Engineer: A lysine on a helix of 50S ribosomal protein L18 from Caesalpinioideae sits among aromatic and acidic side chains of our antibody Fv.

The target is: MGEKRYLLRLFISAKHITANVMDESSCRIVATASTVEHAIKDAFDAKASASAIGEVLAMRLKSEGLGSGVHIDATREIQNKELHSCPKAWAILNAMRNRGFRIVLPHHNSNSYSS

The starting Fv is: VH: QVQLVQSGAEVKKPGSSVKVSCKASGYTFTDHFIHWVRQAPGQGLEWIGWIDPGDGDTEYNEKFKGKATITADESTNTAYMELSSLRSEDTAVYYCARNGDKPSFDYWGQGTLVTVSS VL: DIQMTQSPSTLSASVGDRVTITCRSSQSNSDSDVGKYIEWYQQKPGKAPKLLIYKLSTLQSGVPARFSGSGSGTEFTLTISSLQPDDFATYYCFQFSLQGMTFGQGTKVEVK

Here is the predicted structure of the unmutated complex.
Amino acid sequence: MGEKRYLLRLFISAKHITANVMDESSCRIVATASTVEHAIKDAFDAKASASAIGEVLAMRLKSEGLGSGVHIDATREIQNKELHSCPKAWAILNAMRNRGFRIVLPHHNSNSYSS
Amino acid sequence: QVQLVQSGAEVKKPGSSVKVSCKASGYTFTDHFIHWVRQAPGQGLEWIGWIDPGDGDTEYNEKFKGKATITADESTNTAYMELSSLRSEDTAVYYCARNGDKPSFDYWGQGTLVTVSS
Amino acid sequence: DIQMTQSPSTLSASVGDRVTITCRSSQSNSDSDVGKYIEWYQQKPGKAPKLLIYKLSTLQSGVPARFSGSGSGTEFTLTISSLQPDDFATYYCFQFSLQGMTFGQGTKVEVK
């Protein structure tokens, strides 16, 4: 069996944010957090925010046994959805990093940038 | 055509507050975040924070937490930034800027000079 | 907590010159260089900044082809292939990453 990979999925719209982490090998979602959840609205001053989604997602990942030092791969999600200029995406990622997760992101690609 | 029009220059005394407005037109206001950026006299640009006008979500540069408060009013297509407990160091031009689809700041307001003097 | 340092701070040039402005990011506590996206802005006295380049090398619509951006790792450049009278201005690099959003301190391009 290869190394376990956990993939971040981000669904950011004008009204809602949903984020989940998927175990790539099993294609199963390990944890989800969404602004449609009443528990999240209640916990964060009834104002759902991108940082709150990241915090909740991180706490749910820990309750599933994924802790400090685990890598969460956001590379393809950021690239494929062009989220590099999306402030809410970065707020979610930063909240998870502050909870001890290692966030894997797109790296510089000089061929991409020079063309 | 996208346009951001800011409120006029302000002269304030230390310890007071100021609220700068940024009225957007030419696009759907809730489709793009609004950033605030300051520029002290003779200095460079400094990012303050952003707001999502659709739900009021914000994020601030740590330096400006407790100093700046960013809000938006969907009914008037206007973003606001309030600066509290003004000091002479807060003298600057304050810009609003729209978050583009791909770039961070595609359209800018004309800037608002805030002067803090005794 | 990333910083962007531009060089030179001031550049004297003549119309027709090739001008290169460098922007260098500070080292982070991470081994990873991911997530950085470089933009370049032009600002003239008394005016708002104007976007020139985003995603390192993509020209914004309406920006002349004499402007180009490149770079990798921690070092990024804005090049003006043949300086025109309209290009005397201050130029800022900008990046965002997990450590936030940061402008460089600016490079003033002036006559001579």

How does the antibody meet that lysine?

Analyst: It is target K88, which forms salt bridges with VH D52 and D55, while VH F33 and W50 rest against it and its neighbor P87. VL reaches target H84, W90 and the loop from L105 to H108. Numbering is sequential along each chain. All structures here are computed rather than measured, as is every verdict on binding. Each design is compared with the parent, the best so far.

Engineer: What about VH D101Y + VL V34N? The D101 backbone hydrogen-bonds to target S85, and V34 touches target L105.

Analyst: Predicted binding is about the same, so the parent stays. Y101 keeps the hydrogen bond, which needs no particular side chain. N34 trades L105 for a hydrogen bond to target H107, apparently an even exchange.

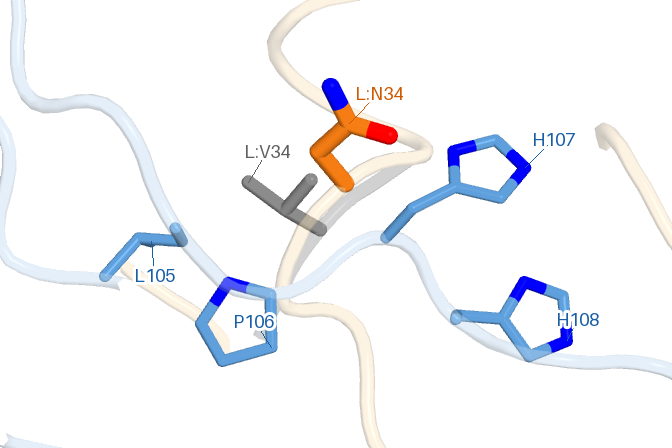
VL V34N is shown near target L105 and H107, with the old side chain gray, the new one orange and target residues blue. These views use one predicted model apiece and draw its polar contacts as dashes; the text counts only contacts that most of the models share.

Engineer: And VH D55E + VL D33G? D55 pairs with target K88, and D33 lies against target H108.

Analyst: The pair is computed to be roughly neutral and is not kept. E55 only grazes K88, G33 skims target L105 and P106, and VH W50 and D57 lose their packing against K88. The D55 salt bridge seems dispensable here, perhaps because D52 still balances the lysine.

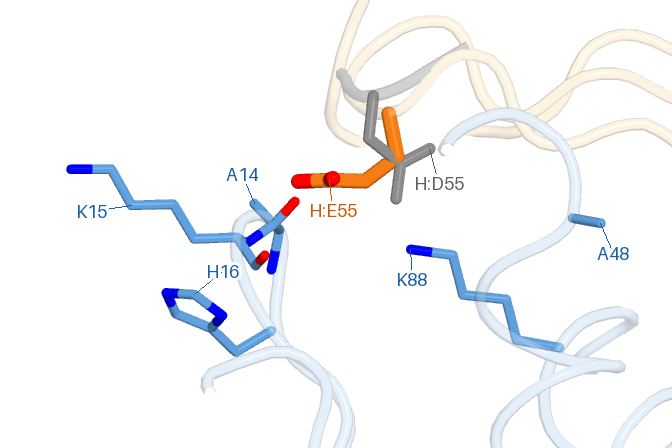
VH D55E is shown with target A14, K15, H16 and K88.

Engineer: What happens with VH D52Y + VH D55W, replacing both salt-bridge partners of target K88?

Analyst: Predicted binding is far weaker, and the antibody has no reliable placement. Removing both charges probably leaves the lysine poorly compensated, though the bulky rings could also crowd it.

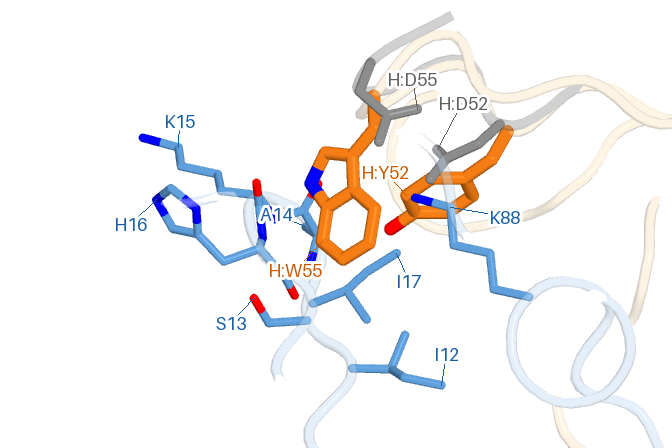
VH D52Y + VH D55W is overlaid on the parent's pose, near target A14, H16 and K88.

Engineer: How about VL Y37F + VL S57V? Y37 rests against target H84, and S57 brushes target S112.

Analyst: Affinity is expected to hold about level, leaving the parent in place. F37 contacts target H84, W90 and H108, and V57 meets target S110. The ring seems to matter more than the hydroxyl at VL 37.

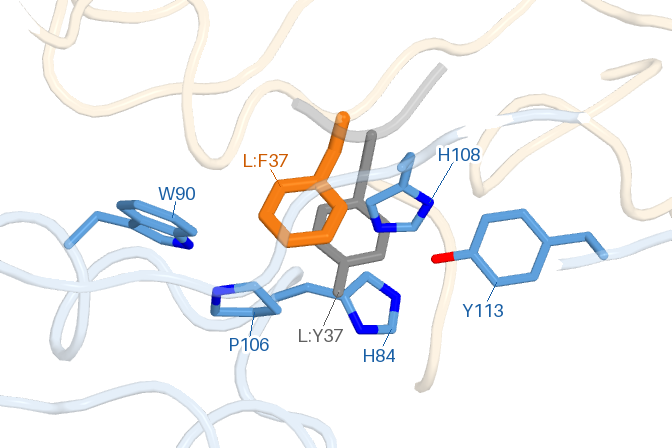
VL Y37F is shown with target H84, W90 and H108.

Engineer: Take VH W50R + VL V34Y. W50 covers target P87 and K88, and V34 touches target L105.

Analyst: This design underperforms badly in silico, with no trustworthy binding geometry. Arginine removes a broad ring from the proline and brings positive charge toward the lysine, a plausible cause, but the larger Y34 may contribute.

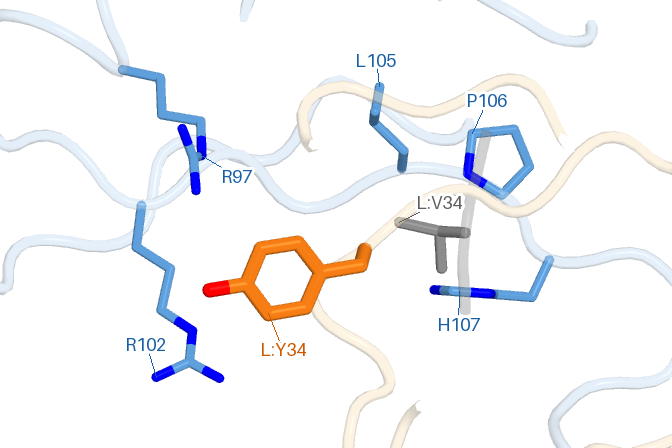
VL V34Y is shown with target R97, L105, P106 and H107.

Engineer: What of VH N99E + VL Y37H? N99 hydrogen-bonds to the target S85 backbone and touches P87, while Y37 meets target H84.

Analyst: The pair is predicted to diminish binding sharply, and the complex becomes uncertain. Glutamate is longer and cannot donate a hydrogen bond as the amide can, while histidine is smaller and more polar than the tolerated phenylalanine. Either could be responsible.

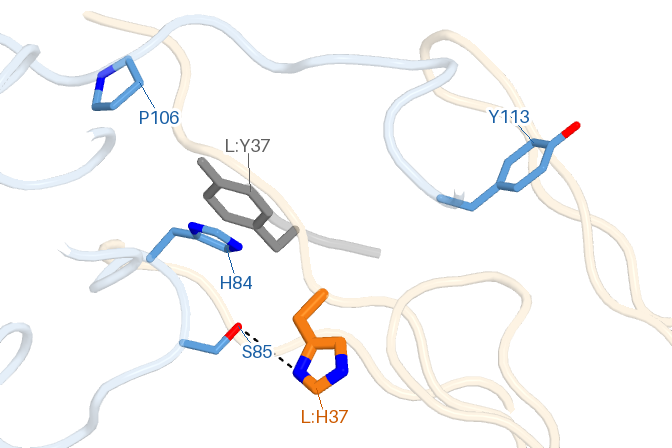
VL Y37H is shown with target H84, S85 and P106.

Engineer: And VH T58F + VH K102W? T58 has no stable contact. K102 forms a salt bridge with target E82 and a backbone hydrogen bond to S85.

Analyst: Predicted binding is weaker, with no dependable arrangement to inspect. Tryptophan gives up the charge pairing and may fit this polar loop poorly, although F58 cannot be excluded.

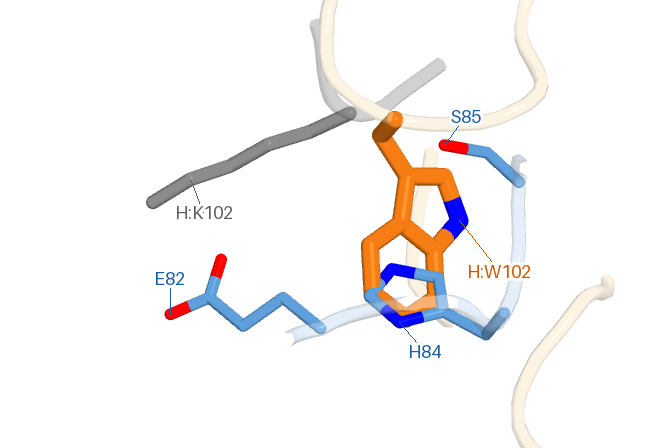
VH K102W is overlaid on the parent's pose beside target E82, H84 and S85.

Engineer: Consider VH W50N + VH K102L, which replaces the ring on target P87 and K88 and the partner of target E82.

Analyst: It is computed to be strongly unfavorable, and the docking is unresolved. Asparagine cannot cover the surface that tryptophan does, and leucine cannot pair with glutamate. Both are plausible costs, but neither is isolated.

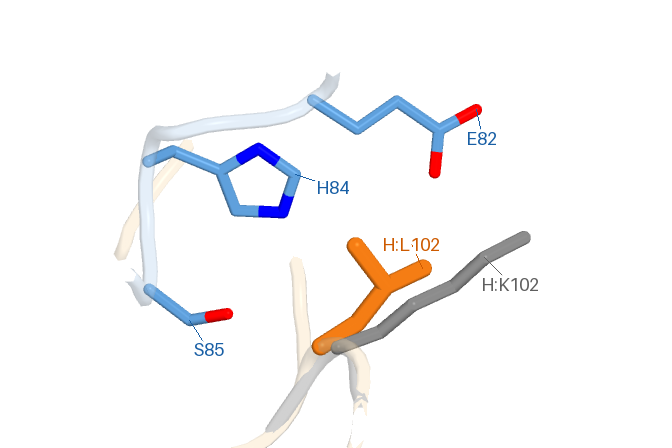
VH K102L is overlaid on the parent's pose near target E82, H84 and S85.

Engineer: What about VL S57D + VL F96D? S57 skims target S112, and F96 nestles against target H84, S85 and W90.

Analyst: They are expected to reduce affinity greatly, and no convincing complex emerges. I suspect D96, since it puts a small charged group where a ring met other rings, whereas VL 57 is peripheral.

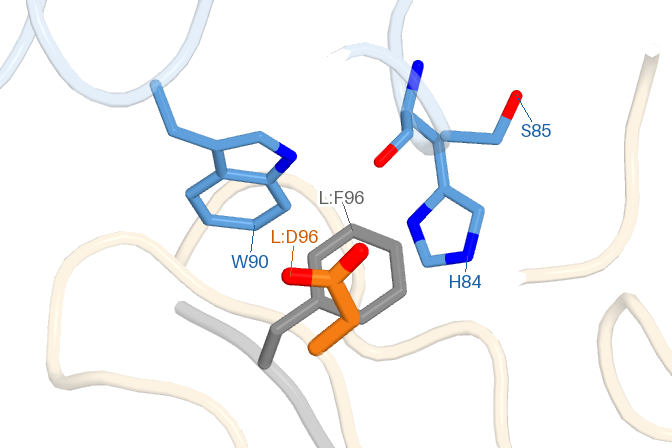
VL F96D is shown with target H84, S85 and W90.

Engineer: How does VH S104L + VL Q99F fare? Neither original residue touches the target consistently.

Analyst: Predicted binding is far stronger, and this becomes the parent. L104 contacts target S85, F99 lies against target R97, and VL L98 gains target N94. VH K102 and VL F96 lose their S85 contacts, and VL M101 leaves P87. Added nonpolar surface probably outweighs those losses, and an aromatic ring suits arginine's flat charged group, but the credit belongs to the pair.

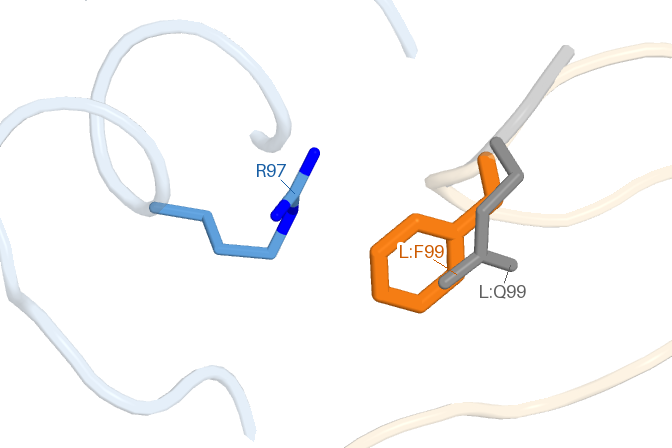
VL Q99F is shown with target R97.

Engineer: From there, what about VH P103M + VL D33N? P103 grazes target S85, and in this parent D33 forms a salt bridge with target R102.

Analyst: The design outperforms the parent in silico and replaces it. M103 still only grazes S85, and N33 gives up the salt bridge and just brushes target L105. These contacts do not explain the gain.

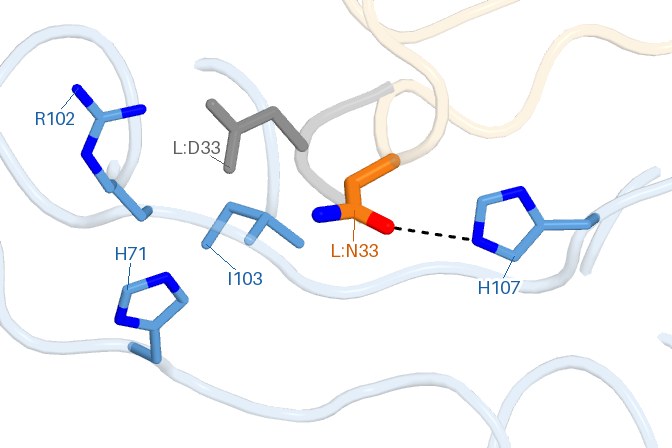
VL D33N is shown with target R102, I103 and H107.

Engineer: And VH D57A + VL G35F? D57 touches target S49 and K88 and hydrogen-bonds to the A50 backbone. G35 lightly meets target W90, L105 and P106.

Analyst: Predicted binding is much weaker, so the parent stands. F35 spreads across target L105 to H108 and Y113, while A57 touches only target K47. VL Y37 loses H108, and VL G71 loses a backbone hydrogen bond to target S110. The new packing may not repay the missing aspartate, or the ring may displace its neighbors.

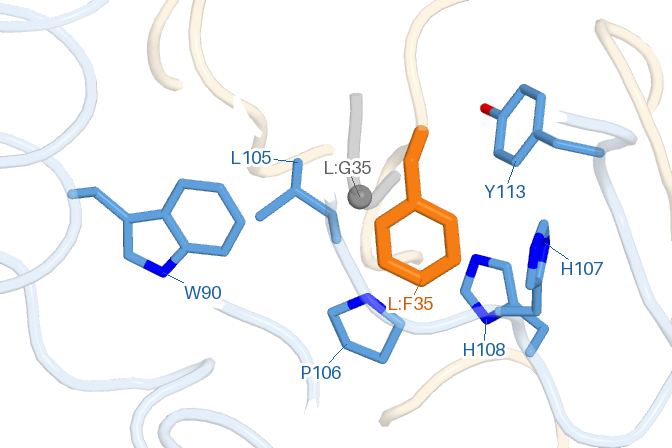
VL G35F is shown with target W90, L105, P106, H108 and Y113.

Engineer: What about VH G54W + VH K102N? G54 skims target A14, and the K102 backbone now hydrogen-bonds to target H84.

Analyst: This is computed to be very unfavorable. W54 touches A14 and hydrogen-bonds to its backbone, and N102 keeps the H84 bond, so the contacts offer no clear cause. Tryptophan's bulk or the loss of positive charge near target E82 might matter.

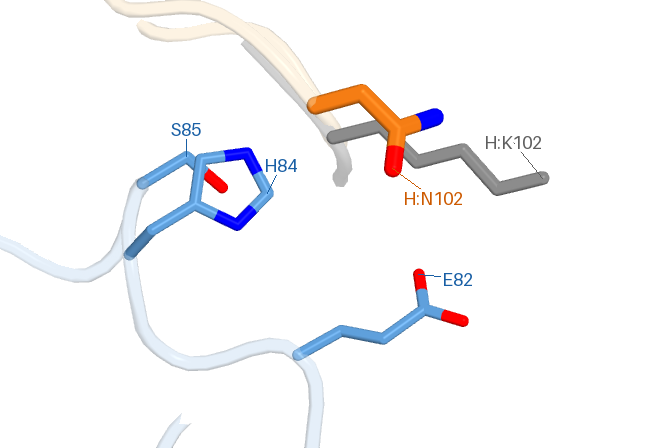
VH K102N is shown with target E82, H84 and S85.

Engineer: How about VH G54S + VL K36L? G54 has that light contact with target A14, and K36 brushes target H108.

Analyst: The pair is predicted to boost binding and is carried forward. S54 touches A14 and hydrogen-bonds to its backbone, while L36 makes no lasting contact. The pose shifts: VL N29 and S32 gain backbone hydrogen bonds to target H108 and L105, as VL Y37 loses H108 and VL G71 loses S110. Since W54 also reaches A14, that bond alone is no guarantee. Serine's small size or the reseated VL loop may help.

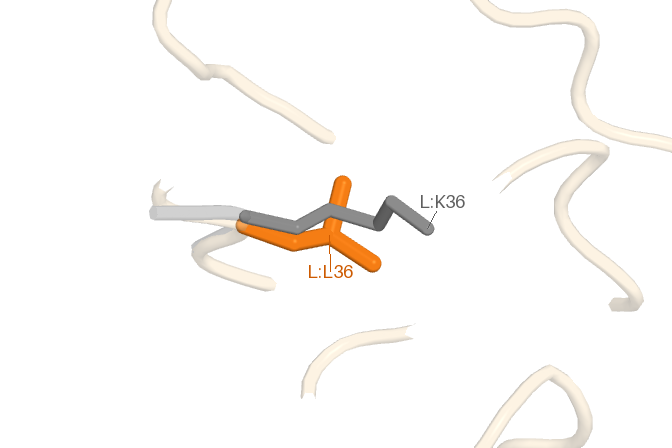
VL K36L is shown, with no target residue close enough to draw.

Engineer: Which design comes out best overall?

Analyst: That one, with VH G54S + P103M + S104L and VL D33N + K36L + Q99F. Its predicted binding is far stronger than the start's, and its modelled interface is confident. VL N33 now hydrogen-bonds to target R102 and the I103 backbone.

Its sequence is: VH: QVQLVQSGAEVKKPGSSVKVSCKASGYTFTDHFIHWVRQAPGQGLEWIGWIDPSDGDTEYNEKFKGKATITADESTNTAYMELSSLRSEDTAVYYCARNGDKMLFDYWGQGTLVTVSS VL: DIQMTQSPSTLSASVGDRVTITCRSSQSNSDSNVGLYIEWYQQKPGKAPKLLIYKLSTLQSGVPARFSGSGSGTEFTLTISSLQPDDFATYYCFQFSLFGMTFGQGTKVEVK

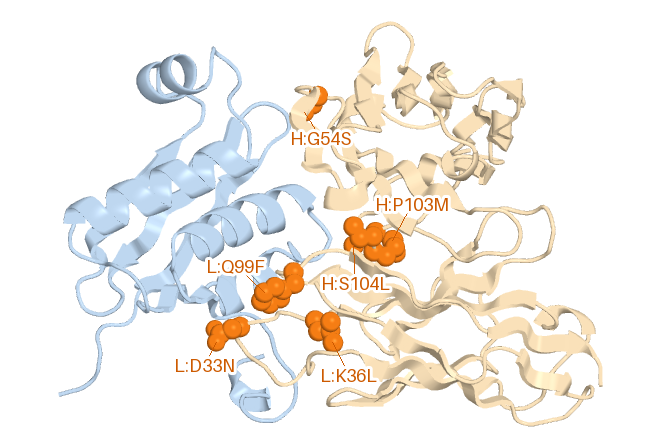
The whole final complex is shown with the target pale blue, the binder pale orange and the side chains that differ from the start as orange spheres.

Engineer: So what does this target want?

Analyst: Around target P87 and K88, the predictions favor rings at VH F33 and W50 and acidic side chains, with VH D52 and D57 retained and D55 more flexible. Along target E82 to S85, they favor keeping VH N99 and K102, while VH 101 contributes through its backbone. Target H84 and W90 suit aromatics at VL 37 and 96, and the surface around R97 suits nonpolar VL L98 and F99, the latter arriving together with VH L104. Small polar residues fit at the edges, as with VH S54 and VL N33.

The predictions argue against stripping the acids around K88, replacing VH W50 or VL F96 with polar or charged residues, and putting large rings at VH 54 or VL 35. Because the substitutions come in pairs, each single-position preference remains an inference.